Scientist: What does the starting design look like, and how does it sit? These are the sequences.

Target, a DUF4145 domain-containing protein from Streptosporangiaceae, possibly just one domain of it: MQIWPARTIRELPSEVPEPIRDRFQEGSRCEGAAAYRGAAAMYRAAVEELCKERGATNYKLYDKIEELRGQLDGDLIFDLHETRMLGNDSVHDGLTYSPEEVANVAELIVEMTQTLYIEPAKKAAMREARKQRREAHKNGESPADS

Starting minibinder: MSREEAREEFIERLEEALEKLRPVTAAFSKFYEDLEDEADDDDDDRELLRILAIIIRGLMRAYRALRKLKKELEAQ

The two are predicted to dock like this:
């Protein structure tokens, strides 16, 4: 029995919804422990949670991803399918999971969550900060113009 | 002149390759999905699914590599 922390921990910030983040981070722990079958399964589960969070309602992951095609660009849809295929039990029958394939899928999920959750949260925070400065200026400070 | 022009032409070839790979990969993935839904515990169906999975993984790996190369060349 191995008793060590995962060597390579990938984490997602709290802007990413908890169900996605939990699956992804479990996949990262598996990857760091060289448990690549488990990592692939967890990364697929993270993608399924992502699809559900984006509003997909179909039962099958394939159909969930296709449901999002009008919302997400074609490269993101392709990446979602790559993650789905990596974690599919039939794909691994007689095959070994490549550490490189698993790592690439993890990086895809990071990029997708950056685009879908982290960057929008940063922009919203910037807009709120500007709004608060404008309101503070109006309410209590003289204009500094001219 | 010829080096910069050759790089730009190659970037176009990469985009063309990506555009062709998307529908091909989608077609293989859809057939795989439909077969998986209807497959019995038949050894022939499981072998076909295995072969298709190998092909689909290869297409996806190629797509990723091409996209990465295109991104790298565009960043120069």
């Amino acid at each position: 029995m191995q008793i060590w922390p995962a060597r390579t921990i990938r984490e997602l910030p709290s802007e990413v919804p908890e169900p996605i983040r939990d699956r992804f981070q479990e996949g990262s722990r598996c990857e760091g422990a060289a448990a690549y079958r488990g990592a692939a399964a967890m990364y697929r589960a993270a993608v399924e949670e992502l699809c559900k969070e984006r509003g997909a309602t179909n039962y099958k992951l394939y159909d969930k991803i296709e449901e999002l095609r009008g919302q997400l660009d074609g490269d993101l849809i392709f990446d979602l399918h790559e993650t789905r295929m990596l974690g599919n039990d039939s794909v691994h029958d007689g095959l070994t999971y490549s550490p490189e394939e698993v790592a690439n899928v993890a990086e895809l999920i990071v990029e997708m969550t950056q685009t879908l959750y982290i960057e929008p949260a940063k922009k919203a925070a910037m807009r709120e900060a500007r709004k608060q400065r404008r309101e503070a200026h109006k309410n209590g400070e003289s204009p500094a113009d001219s | 002149m010829s080096r910069e022009e050759a790089r730009e032409e190659f970037i176009e070839r990469l985009e063309e390759a990506l555009e062709k790979l998307r529908p091909v990969t989608a077609a293989f993935s859809k057939f795989y999905e439909d077969l998986e839904d209807e497959a019995d515990d038949d050894d022939d169906d499981r072998e076909l699914l295995r072969i298709l999975a190998i092909i689909i993984r290869g297409l996806m790996r190629a797509y990723r590599a091409l996209r990465k190369l295109k991104k790298e060349l565009e960043a120069q």

Colleague: All structures and binding effects here come from computation, not laboratory measurement. The binder lays two helices across the target's Phe78, His81 and Met85 and the loop carrying Val91. Salt bridges surround this patch: the first helix reaches the target's Lys60, Asp75 and Arg84, and the second its Asp79, Glu82 and Glu101.

Scientist: What does R50K+I56E+R61S do to the binder?

Colleague: Predicted binding is essentially unchanged, so we keep the starting design as the parent sequence. Glu56 still touches the target's Met85 and adds a salt bridge to Arg84, while Ser61 gives up the bridge to Glu101. Position 50 goes from marginal contact to nothing lasting. Gains and losses may cancel.

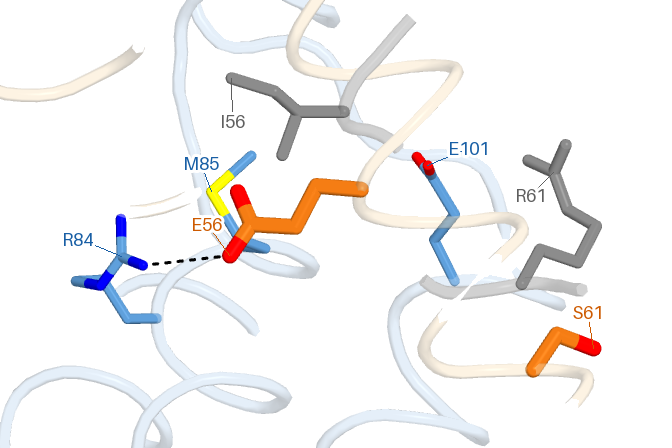
I56E and R61S near the target's Arg84, Met85 and Glu101, with old side chains gray, new ones orange and target residues blue. The close-ups each come from a single predicted structure, whose polar contacts are dashed; the description keeps to bonds found in a majority of the models.

Scientist: And Y63S+R64L+R67Y?

Colleague: That is predicted to weaken binding. In the parent sequence, Tyr63 touches the target's Phe78 and hydrogen-bonds to Asp75, while the two arginines pair with its Glu82 and Asp79. Losing positive charge opposite that acidic stretch could be costly, but the variant's placement is too uncertain to describe new contacts.

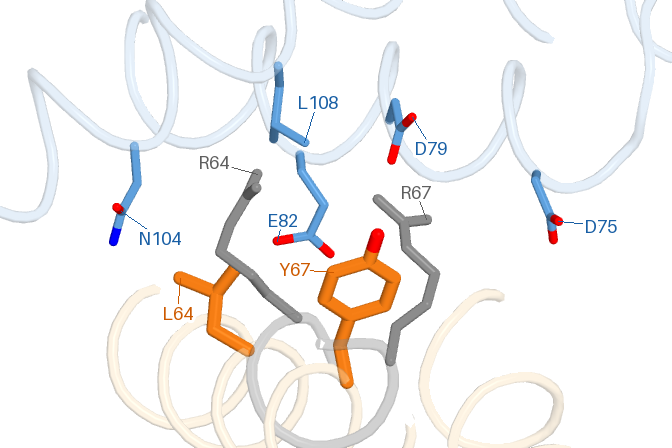
R67Y and R64L with the target's Asp75, Asp79, Glu82 and Asn104.

Scientist: What about D37E?

Colleague: It is computed to be neutral and isn't kept. Either acid forms the salt bridge with the target's Lys60, whose flexible side chain probably accommodates the extra length.

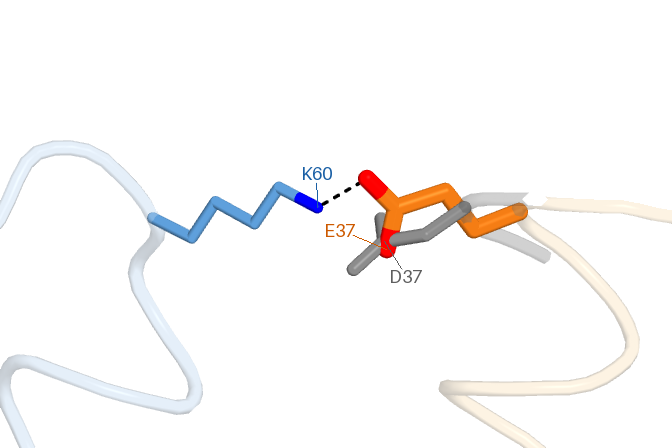
D37E beside the target's Lys60.

Scientist: How does R61Q fare?

Colleague: It is predicted to be harmless, with no gain to carry forward. Glutamine drops the bridge to the target's Glu101 and finds no other partner, so that pair seems dispensable here.

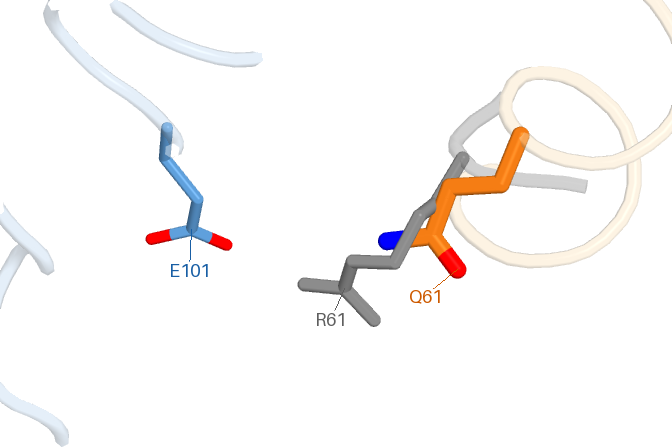
R61Q with the target's Glu101.

Scientist: And A53Y, in the second helix?

Colleague: It is predicted to strengthen binding greatly and becomes the parent sequence. Alanine reaches only the target's Val91. Tyrosine lies against Met85, Val91 and His92 and hydrogen-bonds to the Met85 backbone, apparently filling vacant space and anchoring its hydroxyl. The binder's Arg57 also gains contacts with the target's Glu82 and Leu86.

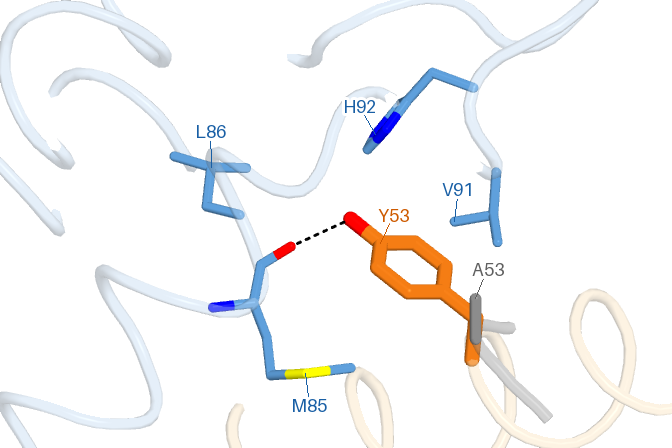
A53Y among the target's Met85, Leu86, Val91 and His92.

Scientist: What happens with R22I+Y32D+R61K?

Colleague: The set is computed to be strongly unfavorable and is dropped. Ile22 loses the arginine's contacts with the target's Asp75 and Phe78. Asp32 only grazes Met85, where tyrosine covered both Met85 and Val91. Lys61 preserves the Glu101 bridge, so the first two mutations are likelier causes.

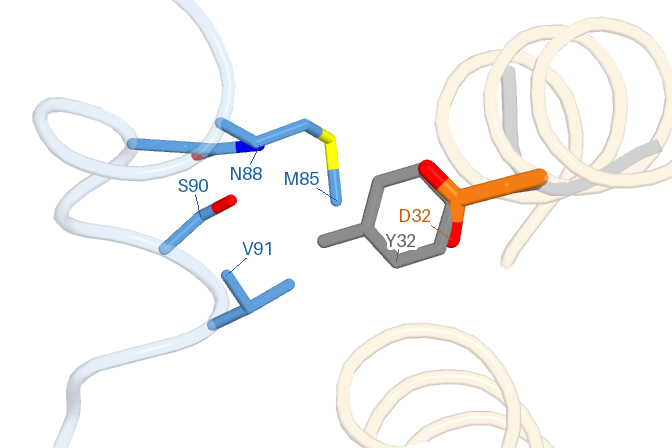
Y32D near the target's Met85, Asn88, Ser90 and Val91.

Scientist: What about A26Y?

Colleague: Predicted binding hardly moves, and the parent sequence stays. Alanine just brushes the target's Tyr62, whereas tyrosine meets Arg69, Phe78 and His81 and hydrogen-bonds to the Gly74 and Phe78 backbones. The contacts don't explain why this brings no benefit.

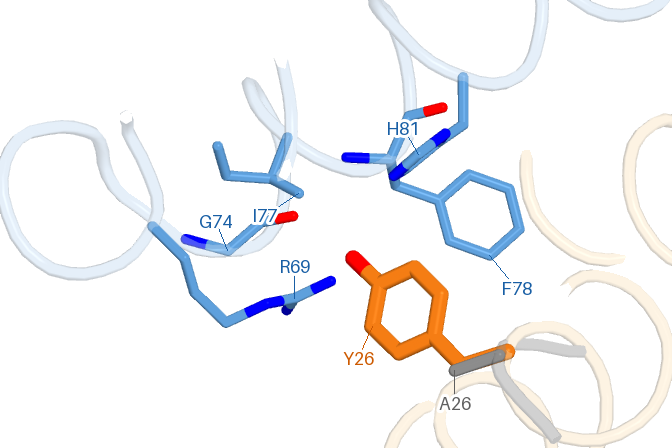
A26Y with the target's Arg69, Gly74, Phe78 and His81.

Scientist: And T25L+Y32S+R50Y?

Colleague: That combination is predicted to weaken binding sharply. Leu25 keeps threonine's contact with the target's Phe78, and Tyr50 gains one with Leu95, but Ser32 is too short to cover Met85 and Val91. The binder's Arg57 also lets go of the target's Glu82 and Leu86. The missing ring is a plausible cause, though not isolated.

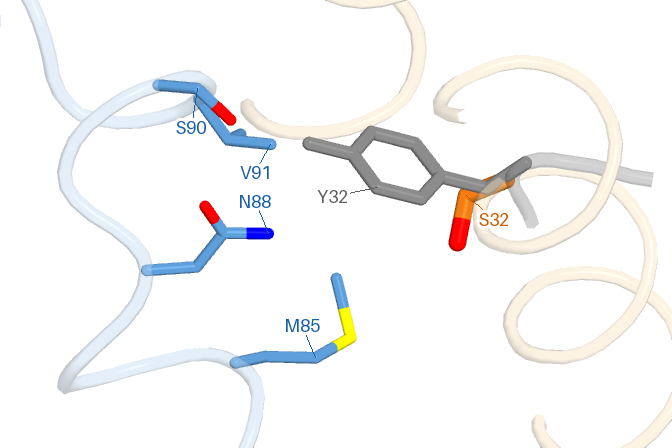
Y32S near the target's Met85, Asn88, Ser90 and Val91.

Scientist: What does Y53Q do?

Colleague: It is predicted to be very harmful. Glutamine retains only the contact with the target's Val91, losing His92 and both the side chain and backbone of Met85. The binder's Arg57 again leaves Glu82 and Leu86. A flexible polar side chain seems a poor substitute for the broad ring.

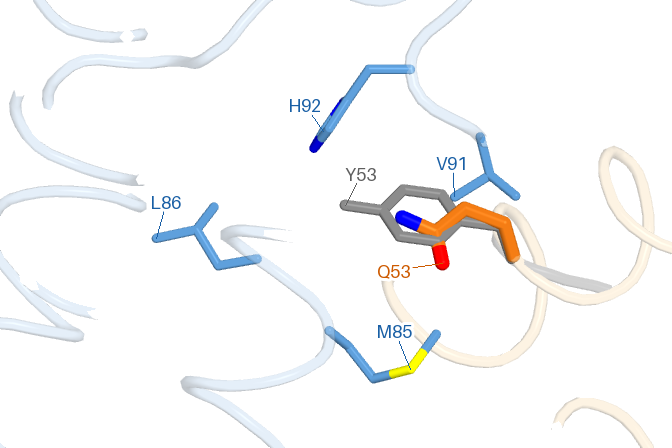
Y53Q among the target's Met85, Leu86, Val91 and His92.

Scientist: How about Y32E+R57H+M60N?

Colleague: This is computed to be highly unfavorable. Glu32 pairs with the target's Arg84 but leaves Val91. His57 trades salt bridges to Glu82 and Glu101 for a hydrogen bond to Glu101, and Asn60 loses methionine's contacts with His81 and Met85. The binder's Tyr53 also loses its backbone hydrogen bond. The new polar links probably cannot repay the lost packing.

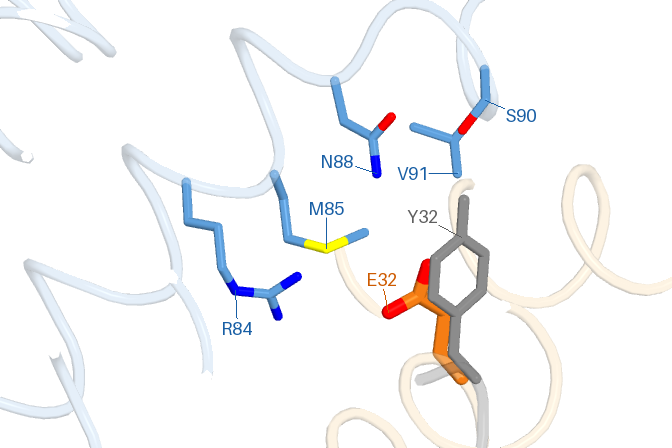
Y32E with the target's Arg84, Met85 and Val91.

Scientist: And S29T+Y53S+R67E?

Colleague: It is predicted to weaken binding. Thr29 gains contact with the target's Met85, but Ser53 abandons the tyrosine's site and merely skims Leu95. Glu67 replaces bridges to the target's Asp75 and Asp79 with a charge they would tend to repel. Why this costs less than Y53Q alone is unclear from the contacts.

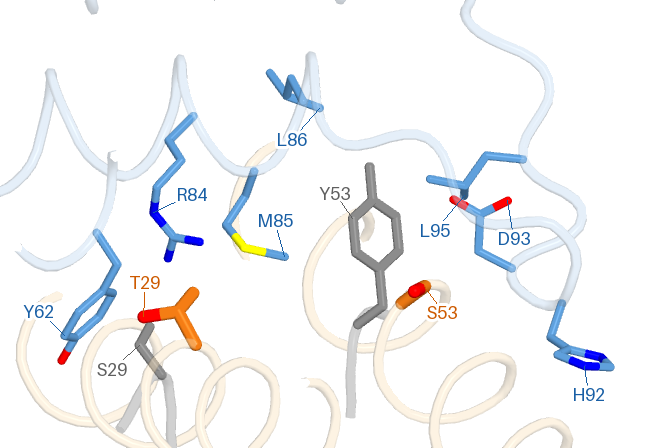
Y53S and S29T near the target's Arg84, Met85, His92 and Leu95.

Scientist: What about R50M?

Colleague: It is computed to make no real difference and isn't adopted. Arginine hovers by the target's Val91 and Asp93, while methionine rests against Gly94 and Leu95. This edge of the loop seems to offer little reward.

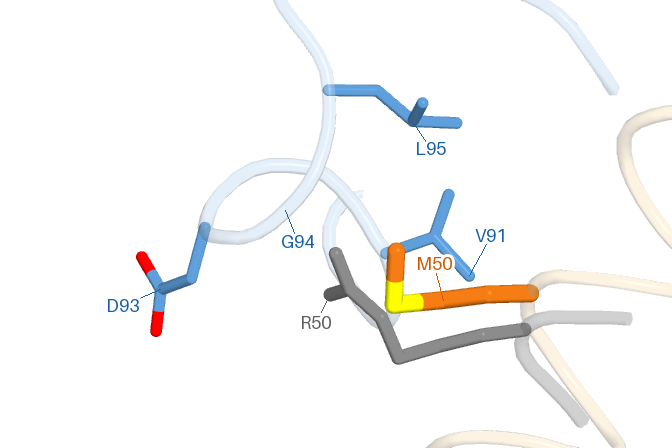
R50M beside the target's Val91, Asp93, Gly94 and Leu95.

Scientist: And Y32D by itself?

Colleague: Alone, it is predicted to be harmful. Aspartate scarcely reaches the target's Met85 and Val91, and a short charged group suits that nonpolar surface poorly. The loss is smaller than with R22I+Y32D+R61K, suggesting that the other mutations there added to it.

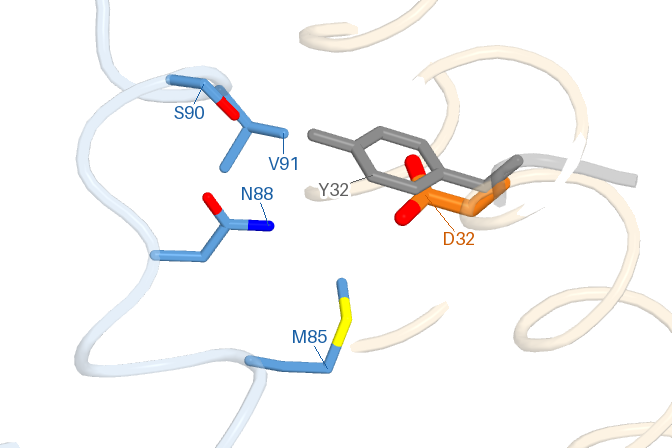
Y32D with the target's Met85, Asn88, Ser90 and Val91.

Scientist: How does Y32F+E33L+R67M fare?

Colleague: Binding is predicted to weaken substantially. Phe32 preserves the ring's contacts with the target's Met85 and Val91. Leu33 still touches Tyr62 but cannot form glutamate's bridges to Lys60 and Arg84, and Met67 loses those to Asp75 and Asp79. The missing charges look responsible, despite a new bridge from the binder's Arg46 to the target's Asp93.

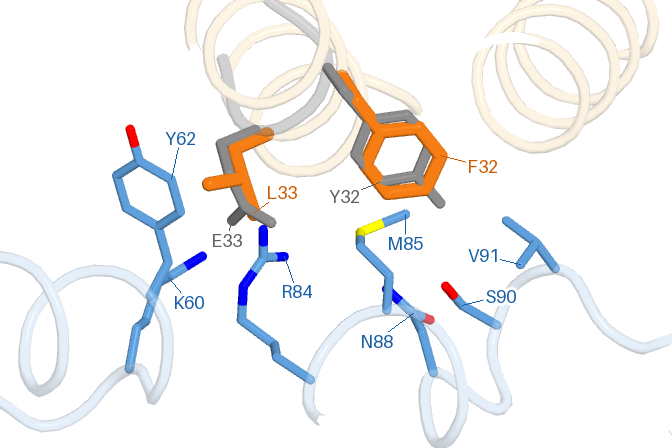
Y32F and E33L with the target's Lys60, Tyr62, Arg84, Met85 and Val91.

Scientist: What about A26Y+S29M+M60F?

Colleague: The set is computed to be favorable and becomes the parent sequence. Tyr26 hydrogen-bonds to the target's Arg69 and lies against Phe78 and His81. Met29 reaches His81, which serine did not, and Phe60 takes over methionine's contacts with Phe78, His81, Glu82 and Met85. The three may enclose His81 more snugly. A26Y was neutral alone, so the gain seems to need at least one of the others.

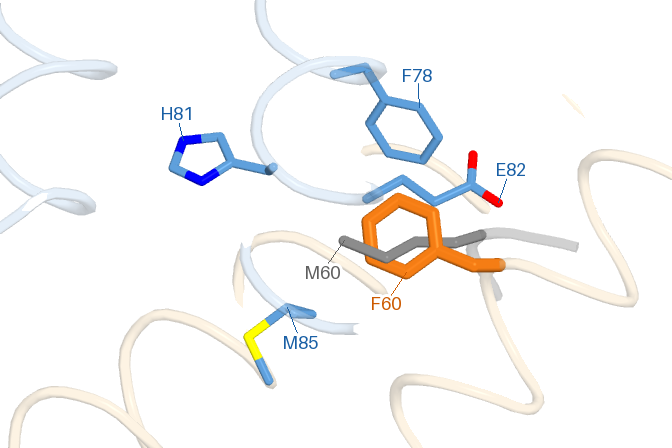
M60F against the target's Phe78, His81, Glu82 and Met85.

Scientist: And R22M?

Colleague: It is predicted to be helpful and joins the parent sequence. Methionine keeps the contact with the target's Phe78 but gives up arginine's bridge to Asp75 and hydrogen bond to the Gly74 backbone. Those losses don't explain a gain. Perhaps an uncharged, flexible chain suits the ring better now that the binder's Tyr26 is nearby.

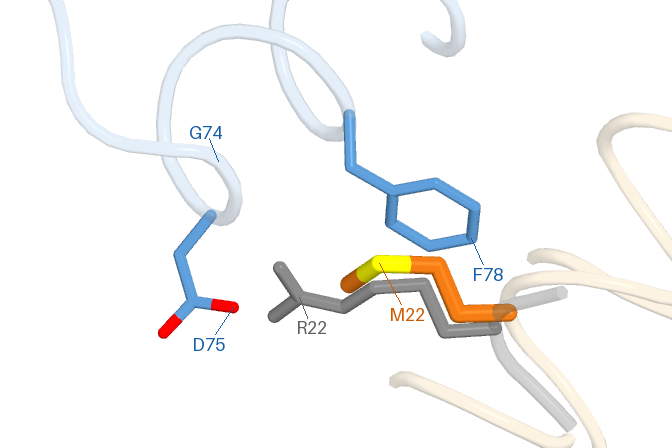
R22M near the target's Gly74, Asp75 and Phe78.

Scientist: What does Y32R+R57Q+F60Y do?

Colleague: It is computed to be unfavorable. Arg32 holds the target's Met85 but loses Val91 and a hydrogen bond to Asn88. Gln57 gives up Leu86, the Thr96 backbone and the Glu101 bridge. Tyr60 adds hydrogen bonds to the target's Phe78 and Glu82 backbones, but the binder's Tyr53 loses its own to Met85 and Leu86. The hold on the loop appears to loosen.

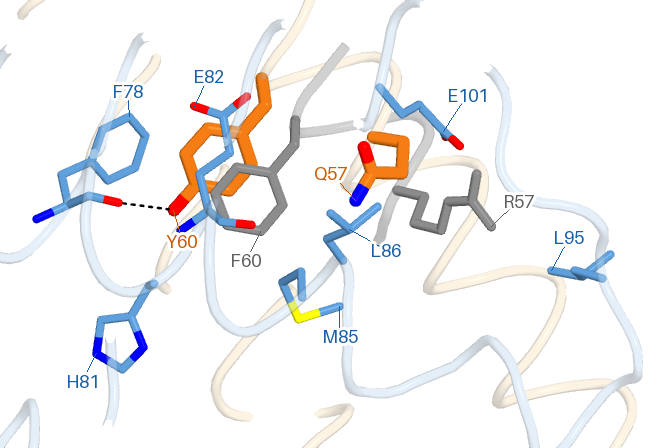
F60Y and R57Q with the target's Phe78, Glu82, Leu86 and Glu101.

Scientist: And Y26R+Y32Q+D37E?

Colleague: That is predicted to weaken binding severely. Arg26 pairs with the target's Glu66, but leaves Phe78 and His81 and brings positive charge close to Arg69. Gln32 keeps Met85 while losing Val91 and Asn88. Glu37 retains the Lys60 bridge and was neutral earlier, which points toward the lost tyrosines.

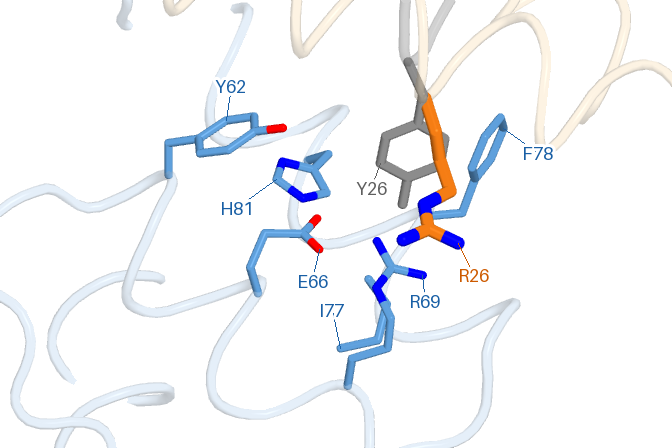
Y26R near the target's Glu66, Arg69, Phe78 and His81.

Scientist: Which design comes out best overall?

Colleague: The one carrying R22M+A26Y+S29M+A53Y+M60F. Its interface is modelled with confidence, and it is predicted to bind far more strongly than the starting design.

Final sequence: MSREEAREEFIERLEEALEKLMPVTYAFMKFYEDLEDEADDDDDDRELLRILYIIIRGLFRAYRALRKLKKELEAQ

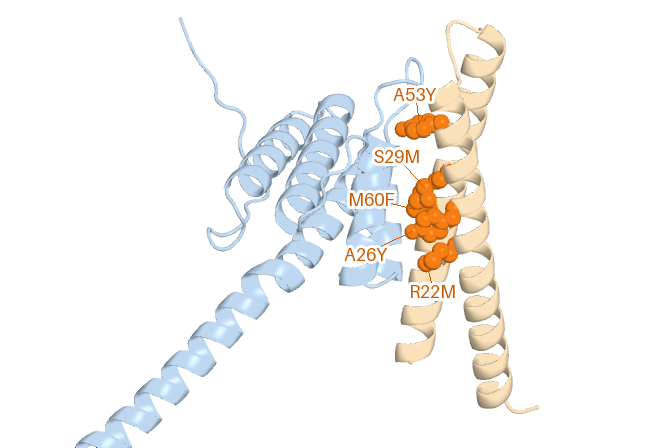
The final complex, with the target pale blue, the binder pale orange and side chains that differ from the start as orange spheres.

Scientist: So what does this target want from a binder?

Colleague: The predictions favor large aromatic and nonpolar side chains over its central patch. The clearest case is the binder's Tyr53, whose ring meets the target's Met85, Val91 and His92 while its hydroxyl reaches the backbone. Binder position 32 also appears to need a ring over Met85 and Val91. Around the target's Phe78 and His81, the predictions favor Met22 along with Tyr26, Met29 and Phe60, the last three supported only as a group.

At the rim, they favor keeping the binder's Glu33 opposite Lys60 and Arg84, and its Arg57, Arg64 and Arg67 opposite the target's acids, although none was changed alone. Binder positions 37, 50 and 61 tolerate the single mutations tried. Avoid small or charged residues at 32, small or flexible polar ones at 53, and probably like charges facing the target's Arg69 or Asp79. Extra contacts alone do not ensure stronger predicted binding.